Side-chain replacements in a minibinder against an ASCH domain-containing protein

Target, an ASCH domain-containing protein from Pseudomonadota: MDLILPLKRKWFEQIQQGIKPFEYRLKTEYWRRRLEGKSYTNVIFTLGYPRRNDETRRIKKPYAGYEIQTVICDEWSNQPQEVYAIHVMQPANR

Starting binder, 88 residues: MKKSVKRTLKLSKNSKFIVEVEKVGDRYYAEIYYVEKSKGVKEFVGAVAIKVENGKIIFDNEEEFADIFYYDKKKLTKFMEKLIKELQ

The predicted pose of the binder on its target:
């Protein structure tokens, strides 16, 4: 089972560039149900409306779990927000 | 002629989806946002492309759509059908 994470273009391109270590999702009931107590083989990042077999709009990586973090960003009103920080790059330890 | 529509689908007392669909040619493009009212947050959670064949909606990326809408696929699909009819 793979975890599918749709992204806006800016974030998708940062993953392509290898400069984004985490994908953030707000710590909501929606993401709790999808992440906590769940096992995934891969994480798949998608851009827009990918057709079947459109590899240019998909990035597949081994799923390495998540951390809980508090972040501040413009996207969420520049207020501290608890997030699931889903690994994009392999974590340094297990 | 209407080219886009934005509607809400109530999920619970504390949560809803906001769905915006735009018609471009023979396809319909949807963006889905999740709202958790108690946290005052709105978050993009998915995007799908849709076509209509023989009066039925068909998702170009159904596997990814089903995963995004894990516990409300049937309800959201019916909701999307209504939205798309508004754009036809």
């Amino acid at each position: 089972m793979d975890l599918i994470l749709p992204l806006k273009r800016k974030w998708f391109e940062q993953i392509q560039q290898g400069i984004k270590p985490f994908e953030y999702r707000l710590k909501t009931e929606y993401w709790r149900r999808r992440l906590e107590g769940k096992s995934y083989t891969n994480v798949i990042f998608t851009l827009g409306y990918p057709r079947r077999n459109d590899e240019t709009r998909r990035i597949k990586k081994p799923y390495a779990g998540y951390e809980i973090q508090t972040v501040i960003c413009d996207e969420w009103s520049n207020q501290p927000q608890e997030v699931y920080a889903i690994h994009v790059m392999q974590p340094a330890n297990r | 002629m209407k080219k886009s529509v934005k509607r809400t689908l109530k999920l619970s007392k504390n949560s809803k989806f906001i769905v915006e669909v735009e018609k471009v040619g023979d396809r319909y493009y949807a963006e889905i946002y999740y709202v958790e009212k108690s946290k005052g947050v709105k978050e993009f959670v998915g995007a799908v492309a849709i076509k209509v064949e023989n009066g039925k909606i068909i998702f170009d990326n159904e596997e990814e759509f089903a995963d995004i809408f894990y516990y409300d696929k049937k309800k959201l699909t019916k909701f999307m059908e209504k939205l798309i009819k508004e754009l036809q």

The site included a helical stretch of the target bearing Tyr30, Trp31 and Arg34, the nearby Leu26 and Thr28, the segment from Ile4 to Lys8, and a loop carrying Tyr49, Arg51 and Arg52. The binder met this aromatic, largely basic surface mainly with its third and fourth strands and its helices. All structures and outcomes were computed, and none was measured by experiment.

The replacement D67T altered the binder's first helix, where Asp67 formed a salt bridge with target Arg34 and a hydrogen bond to the backbone of target Ile4. Predicted binding was essentially unchanged, and the starting design remained the parent. Thr67 made only a backbone hydrogen bond to Arg34, suggesting that the salt bridge was dispensable.

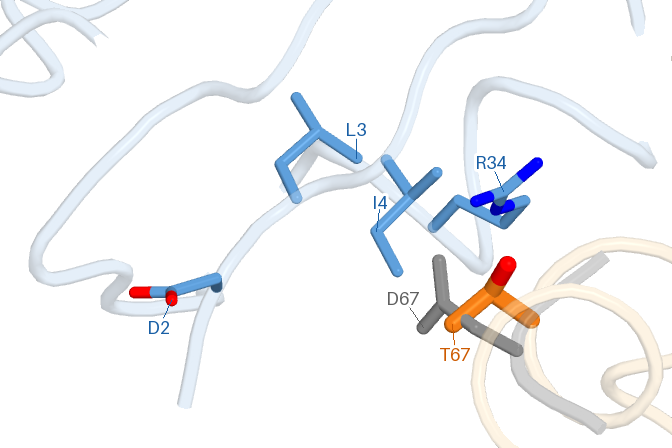
D67T, with the old side chain in gray, the new one in orange, and target residues including Ile4 and Arg34 in blue. Only one of the repeated predictions is pictured each time, with dashes for its possible hydrogen bonds; a bond that most other predictions lack is treated as absent in the text.

V48I enlarged a fourth-strand valine that only grazed target Tyr49. Computed binding stayed level. Isoleucine made equally little contact, so the added carbon apparently offered the target nothing.

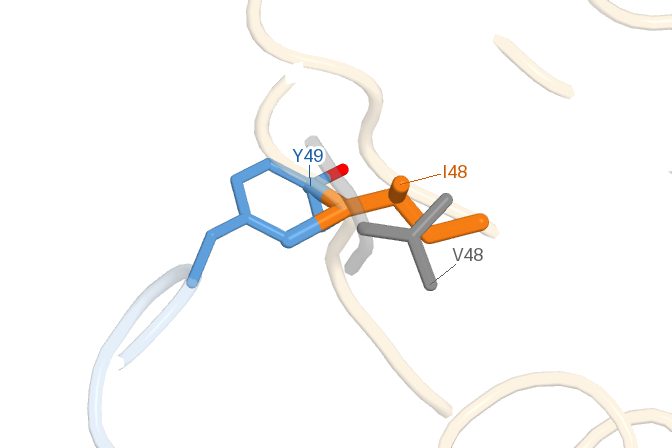
V48I beside target Tyr49.

E36F replaced a third-strand glutamate that rested against target Thr28 and hydrogen-bonded to the backbone of target Glu29. Predicted affinity fell sharply. The binder could no longer be placed reliably, perhaps because phenylalanine cannot supply that hydrogen bond.

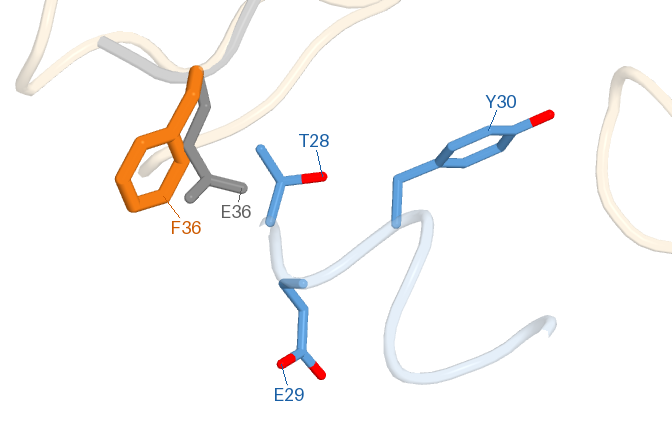
E36F with target Thr28, Glu29 and Tyr30.

D67L put a hydrophobic residue in place of the aspartate paired with target Arg34. By the model, this variant was about as likely to bind as the parent. Leu67 lay against Arg34, again implying that the position did not require a charge.

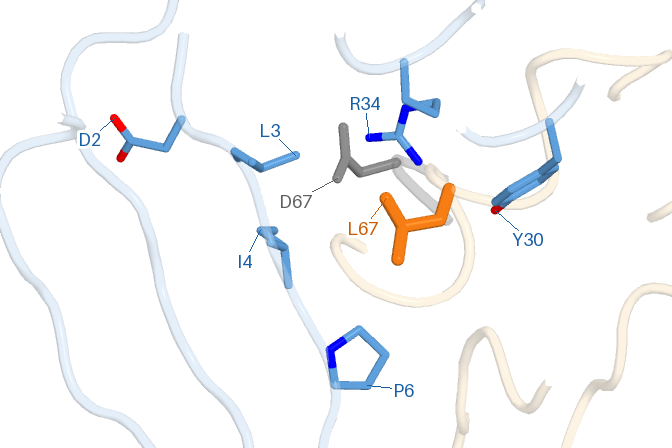
D67L near target Ile4, Pro6, Tyr30 and Arg34.

Y29I/I68E changed binder Tyr29, which contacted target Tyr49, and binder Ile68, which touched target Pro6 and made a backbone hydrogen bond to target Tyr30. Predicted affinity held steady. Ile29 still met Tyr49, while Glu68 lay against target Arg34. Binder Asp26 gained a salt bridge to target Arg51, but those to target Arg34 and Arg58 disappeared, so gains and losses may have cancelled.

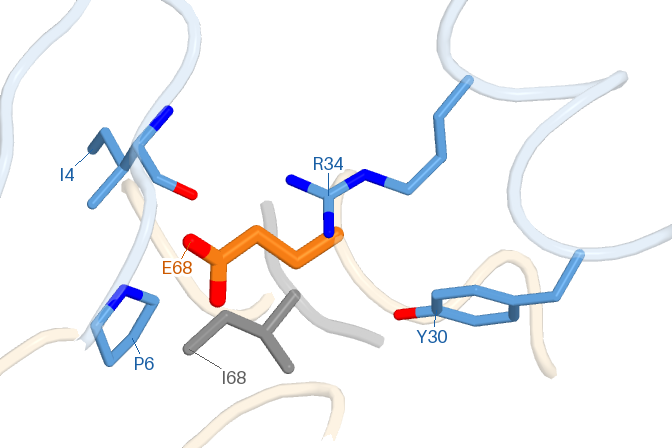
I68E with target Ile4, Pro6, Tyr30 and Arg34.

E43D shortened a fourth-strand glutamate that lay against target Arg25 and Leu26 and hydrogen-bonded to the Leu26 backbone and to target Trp31. Computed binding went down. Asp43 still touched Leu26 and bonded to Trp31, but lost the backbone bond and the Arg25 contact; elsewhere, binder Glu63 paired with target Arg52. Since the charge was preserved, the shorter reach was the likely cause.

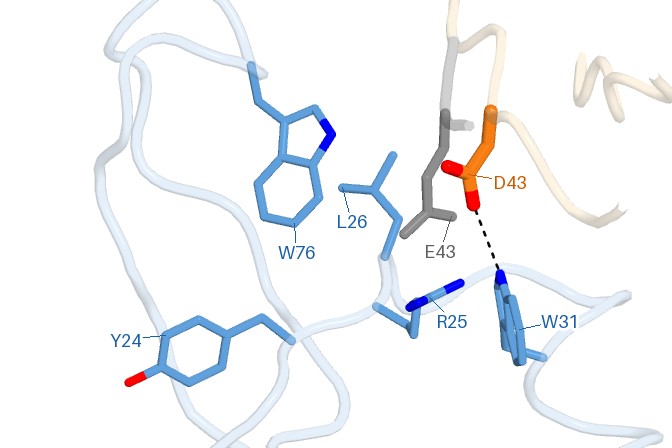
E43D among target Arg25, Leu26, Trp31 and Trp76.

N61H replaced a loop asparagine that just brushed target Pro50. Predicted binding did not change appreciably. His61 nevertheless settled along target Pro50, Arg51 and Arg52, hydrogen-bonding to that loop's backbone and to target Arg58. The contacts did not explain the lack of benefit.

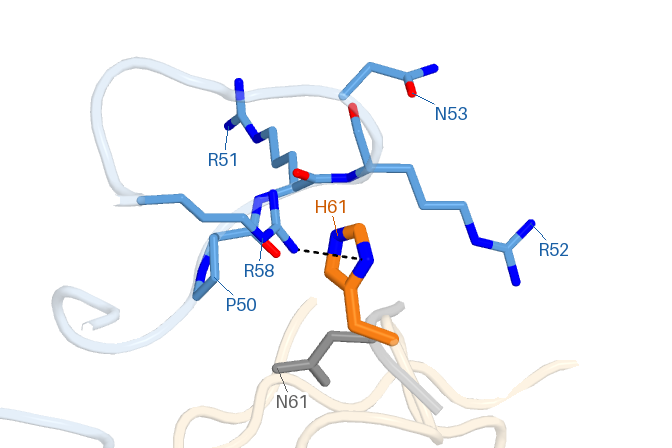
N61H with target Pro50, Arg51, Arg52 and Arg58.

E36Y exchanged the glutamate at target Thr28 and Glu29 for tyrosine. The variant was less likely to bind, by the model. Tyr36 kept the Thr28 contact but not the bond to the Glu29 backbone. As with phenylalanine, a ring seemed a poor substitute for a carboxylate, although the penalty was smaller.

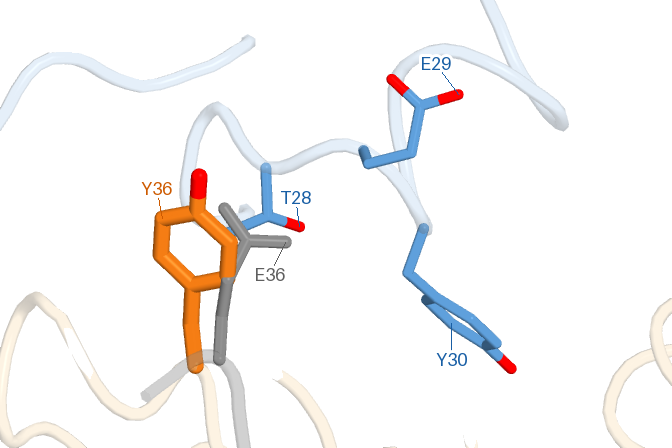
E36Y beside target Thr28, Glu29 and Tyr30.

V48M introduced a longer, flexible side chain where valine had marginal contact with target Tyr49. Predicted affinity was about the same. Methionine engaged Tyr49 no further than valine or isoleucine had, consistent with a position peripheral to the interface.

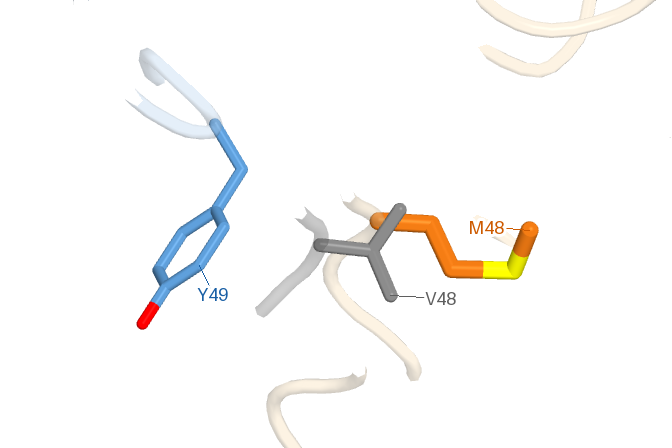
V48M near target Tyr49.

E31S/I68M replaced binder Glu31, a third-strand residue salt-bridged to target Lys8, and binder Ile68, which met target Pro6 and Tyr30. Predicted binding was improved, and this variant became the parent. Ser31 gave up the salt bridge and hydrogen-bonded to target Tyr49, while Met68 preserved the contacts of isoleucine. The new bond or the flexibility of methionine may have helped, but neither replacement was tested alone.

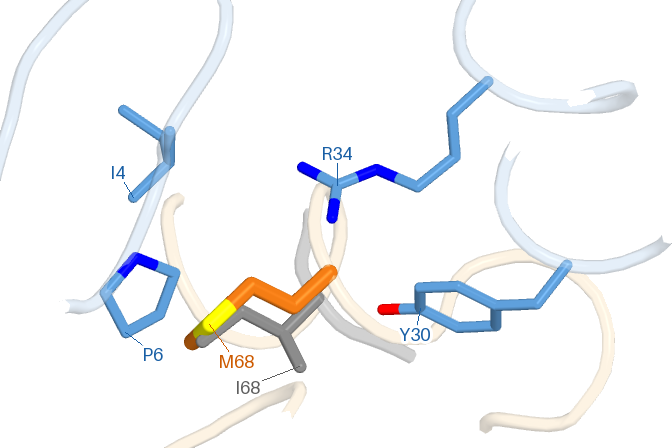
I68M with target Ile4, Pro6, Tyr30 and Arg34.

A30I/F69Y altered binder Ala30 and Phe69, which scarcely reached target Tyr49 and Tyr30, respectively. Computed binding stayed near that of the new parent. Both new side chains remained at the margin, which probably explained the result. Nearby, binder Glu64 gained contact with target Thr46, and binder Met68 lost contact with target Pro6.

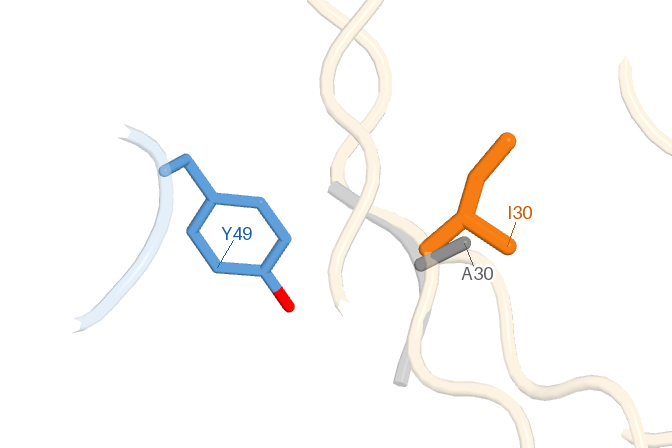
A30I beside target Tyr49.

R27A/E64R removed a binder arginine lying against the like-charged target Arg51 and reversed the charge of binder Glu64, which touched target Ile4 and paired with target Arg58. Predicted affinity fell. Ala27 made no lasting contact. Arg64 reached target Ile4, Pro6, Pro50 and the Gly48 backbone, but the salt bridge was gone, as was the bond from binder Ser31 to target Tyr49. A positive charge near Arg58 may have been unfavorable, though the two replacements were not separated.

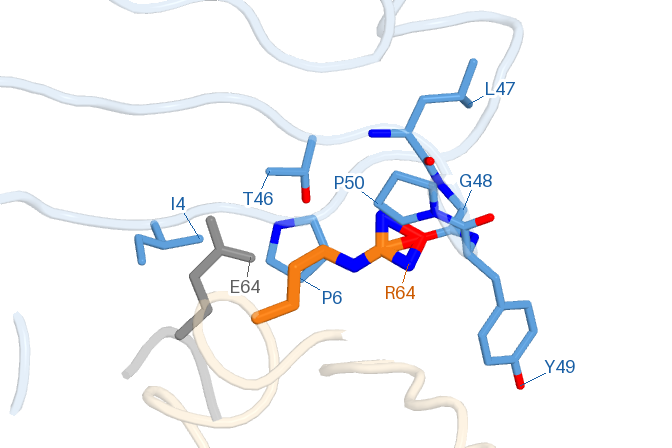
E64R among target Ile4, Pro6, Gly48 and Pro50.

E43V placed valine where glutamate had hydrogen-bonded to target Trp31 and the backbone of target Leu26. Predicted binding was greatly reduced. Val43 hardly reached Leu26, and binder Tyr34 and Phe44 also lost contacts. Aspartate had retained part of the hydrogen bonding and cost less, suggesting that both length and a polar tip mattered.

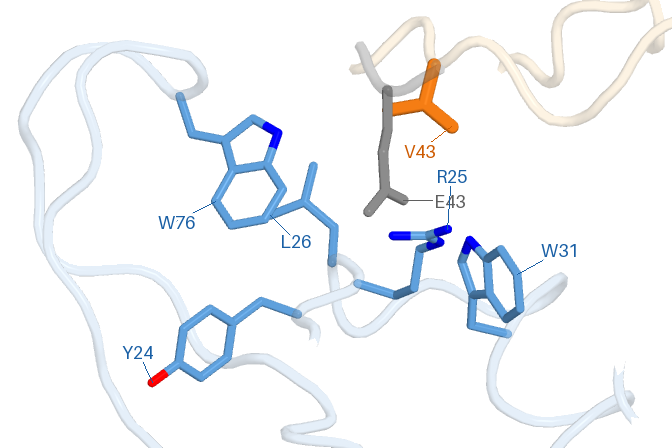
E43V with target Arg25, Leu26, Trp31 and Trp76.

E36R/F69R substituted arginine for binder Glu36, the partner of target Thr28 and Glu29, and for binder Phe69, at the fringe of target Tyr30. The model made this variant far less likely to bind. It yielded no dependable bound structure. Losing Glu36 fitted the earlier results, but Arg69 or the added positive charge facing a basic surface could also have contributed.

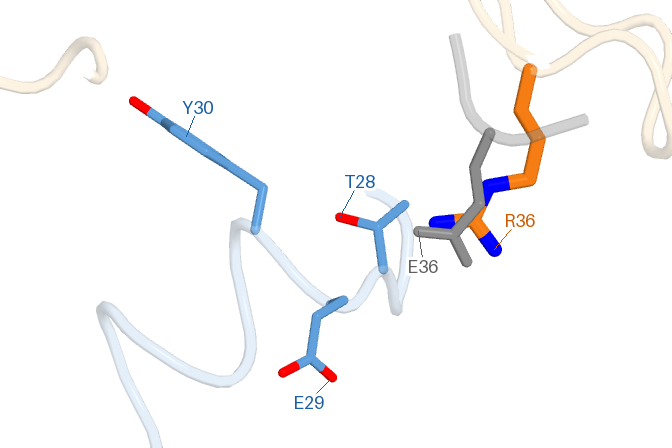
E36R near target Thr28, Glu29 and Tyr30.

D72E lengthened an aspartate in the binder's second helix that had no consistent target contact. Computed binding went up, and the replacement was carried forward with E31S/I68M. Glu72 formed a salt bridge with target Arg34, probably because the extra methylene brought its charge within range. Binder Tyr71 also gained contact with Arg34, while hydrogen bonds from binder Asp67 and Met68 were lost.

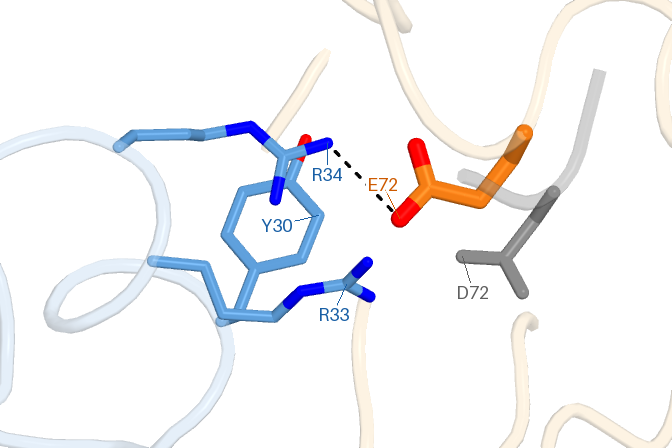
D72E with target Tyr30, Arg33 and Arg34.

S31F exchanged the serine hydrogen-bonded to target Tyr49 for phenylalanine. Predicted affinity dropped. Phe31 found no stable contact with Tyr49 or any other target residue, so the variant apparently surrendered a polar interaction without gaining aromatic packing.

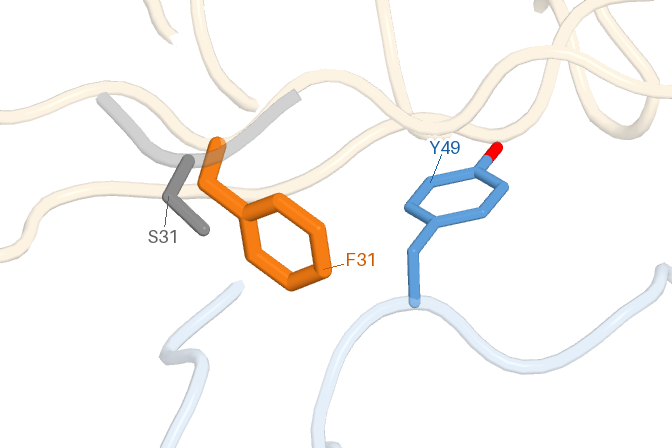
S31F beside target Tyr49.

Y71W replaced a second-helix tyrosine that, in this parent, lay against target Arg33 and Arg34 and hydrogen-bonded to the Arg33 backbone and to target Lys38. Predicted binding was reduced. Trp71 kept the packing against the arginines but lost the hydrogen bonds, pointing to a role for the tyrosine hydroxyl.

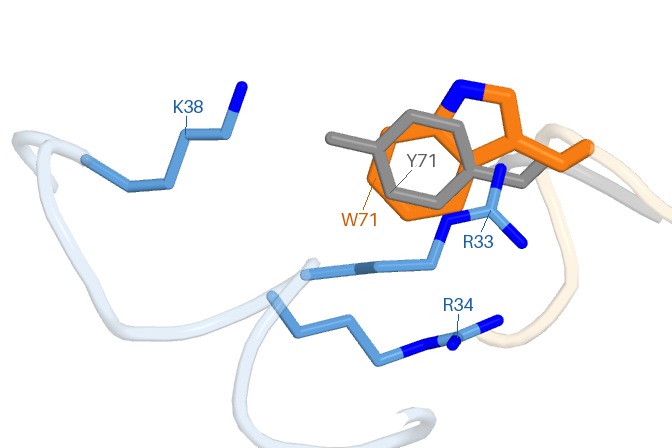
Y71W with target Arg33, Arg34 and Lys38.

V41I added a carbon to a loop valine resting on target Leu26. Predicted affinity rose, and the replacement was kept. Ile41 retained Leu26 and also reached target Trp76 and Gln81, while binder Glu43 traded contact with target Arg25 for Trp76. The larger hydrophobic side chain probably filled this patch more completely.

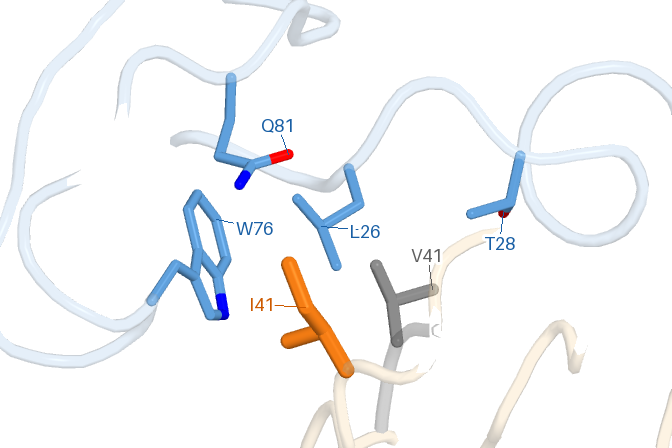
V41I among target Leu26, Thr28, Trp76 and Gln81.

The best design combined E31S/V41I/I68M/D72E and was, by the model, far more likely to bind than the starting binder, with a confidently predicted interface.

Final sequence: MKKSVKRTLKLSKNSKFIVEVEKVGDRYYASIYYVEKSKGIKEFVGAVAIKVENGKIIFDNEEEFADMFYYEKKKLTKFMEKLIKELQ

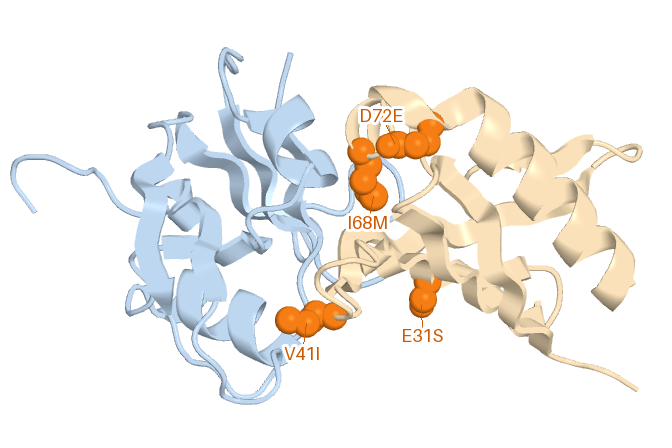
The final complex, with the target in pale blue, the binder in pale orange and side chains that differ from the start as orange spheres.

Overall, the predictions favored glutamate at binder positions 36 and 43, where it could hydrogen-bond to the target backbone and, from position 43, to target Trp31. They also favored glutamate at 72 to reach target Arg34, tyrosine at 71 to combine packing with hydrogen bonding, and isoleucine at 41 against target Leu26 and Trp76. Serine at 31, facing target Tyr49, was favored together with methionine at 68, over target Ile4 and Pro6. Binder Phe17, Tyr34, Phe44 and Val45 supplied further packing but were never varied, while positions 48, 61 and 67 tolerated the replacements tried without benefit.

The predictions disfavored aromatic residues at binder position 36, shorter side chains at 43, phenylalanine at 31 and tryptophan at 71. Both variants that turned an interface glutamate into arginine also lost predicted affinity, although each carried a second replacement. On this arginine-rich site, the model preferred acidic side chains long enough to reach their partners, intact hydrogen bonds at the key positions, and modest added bulk where there was hydrophobic target surface to meet it.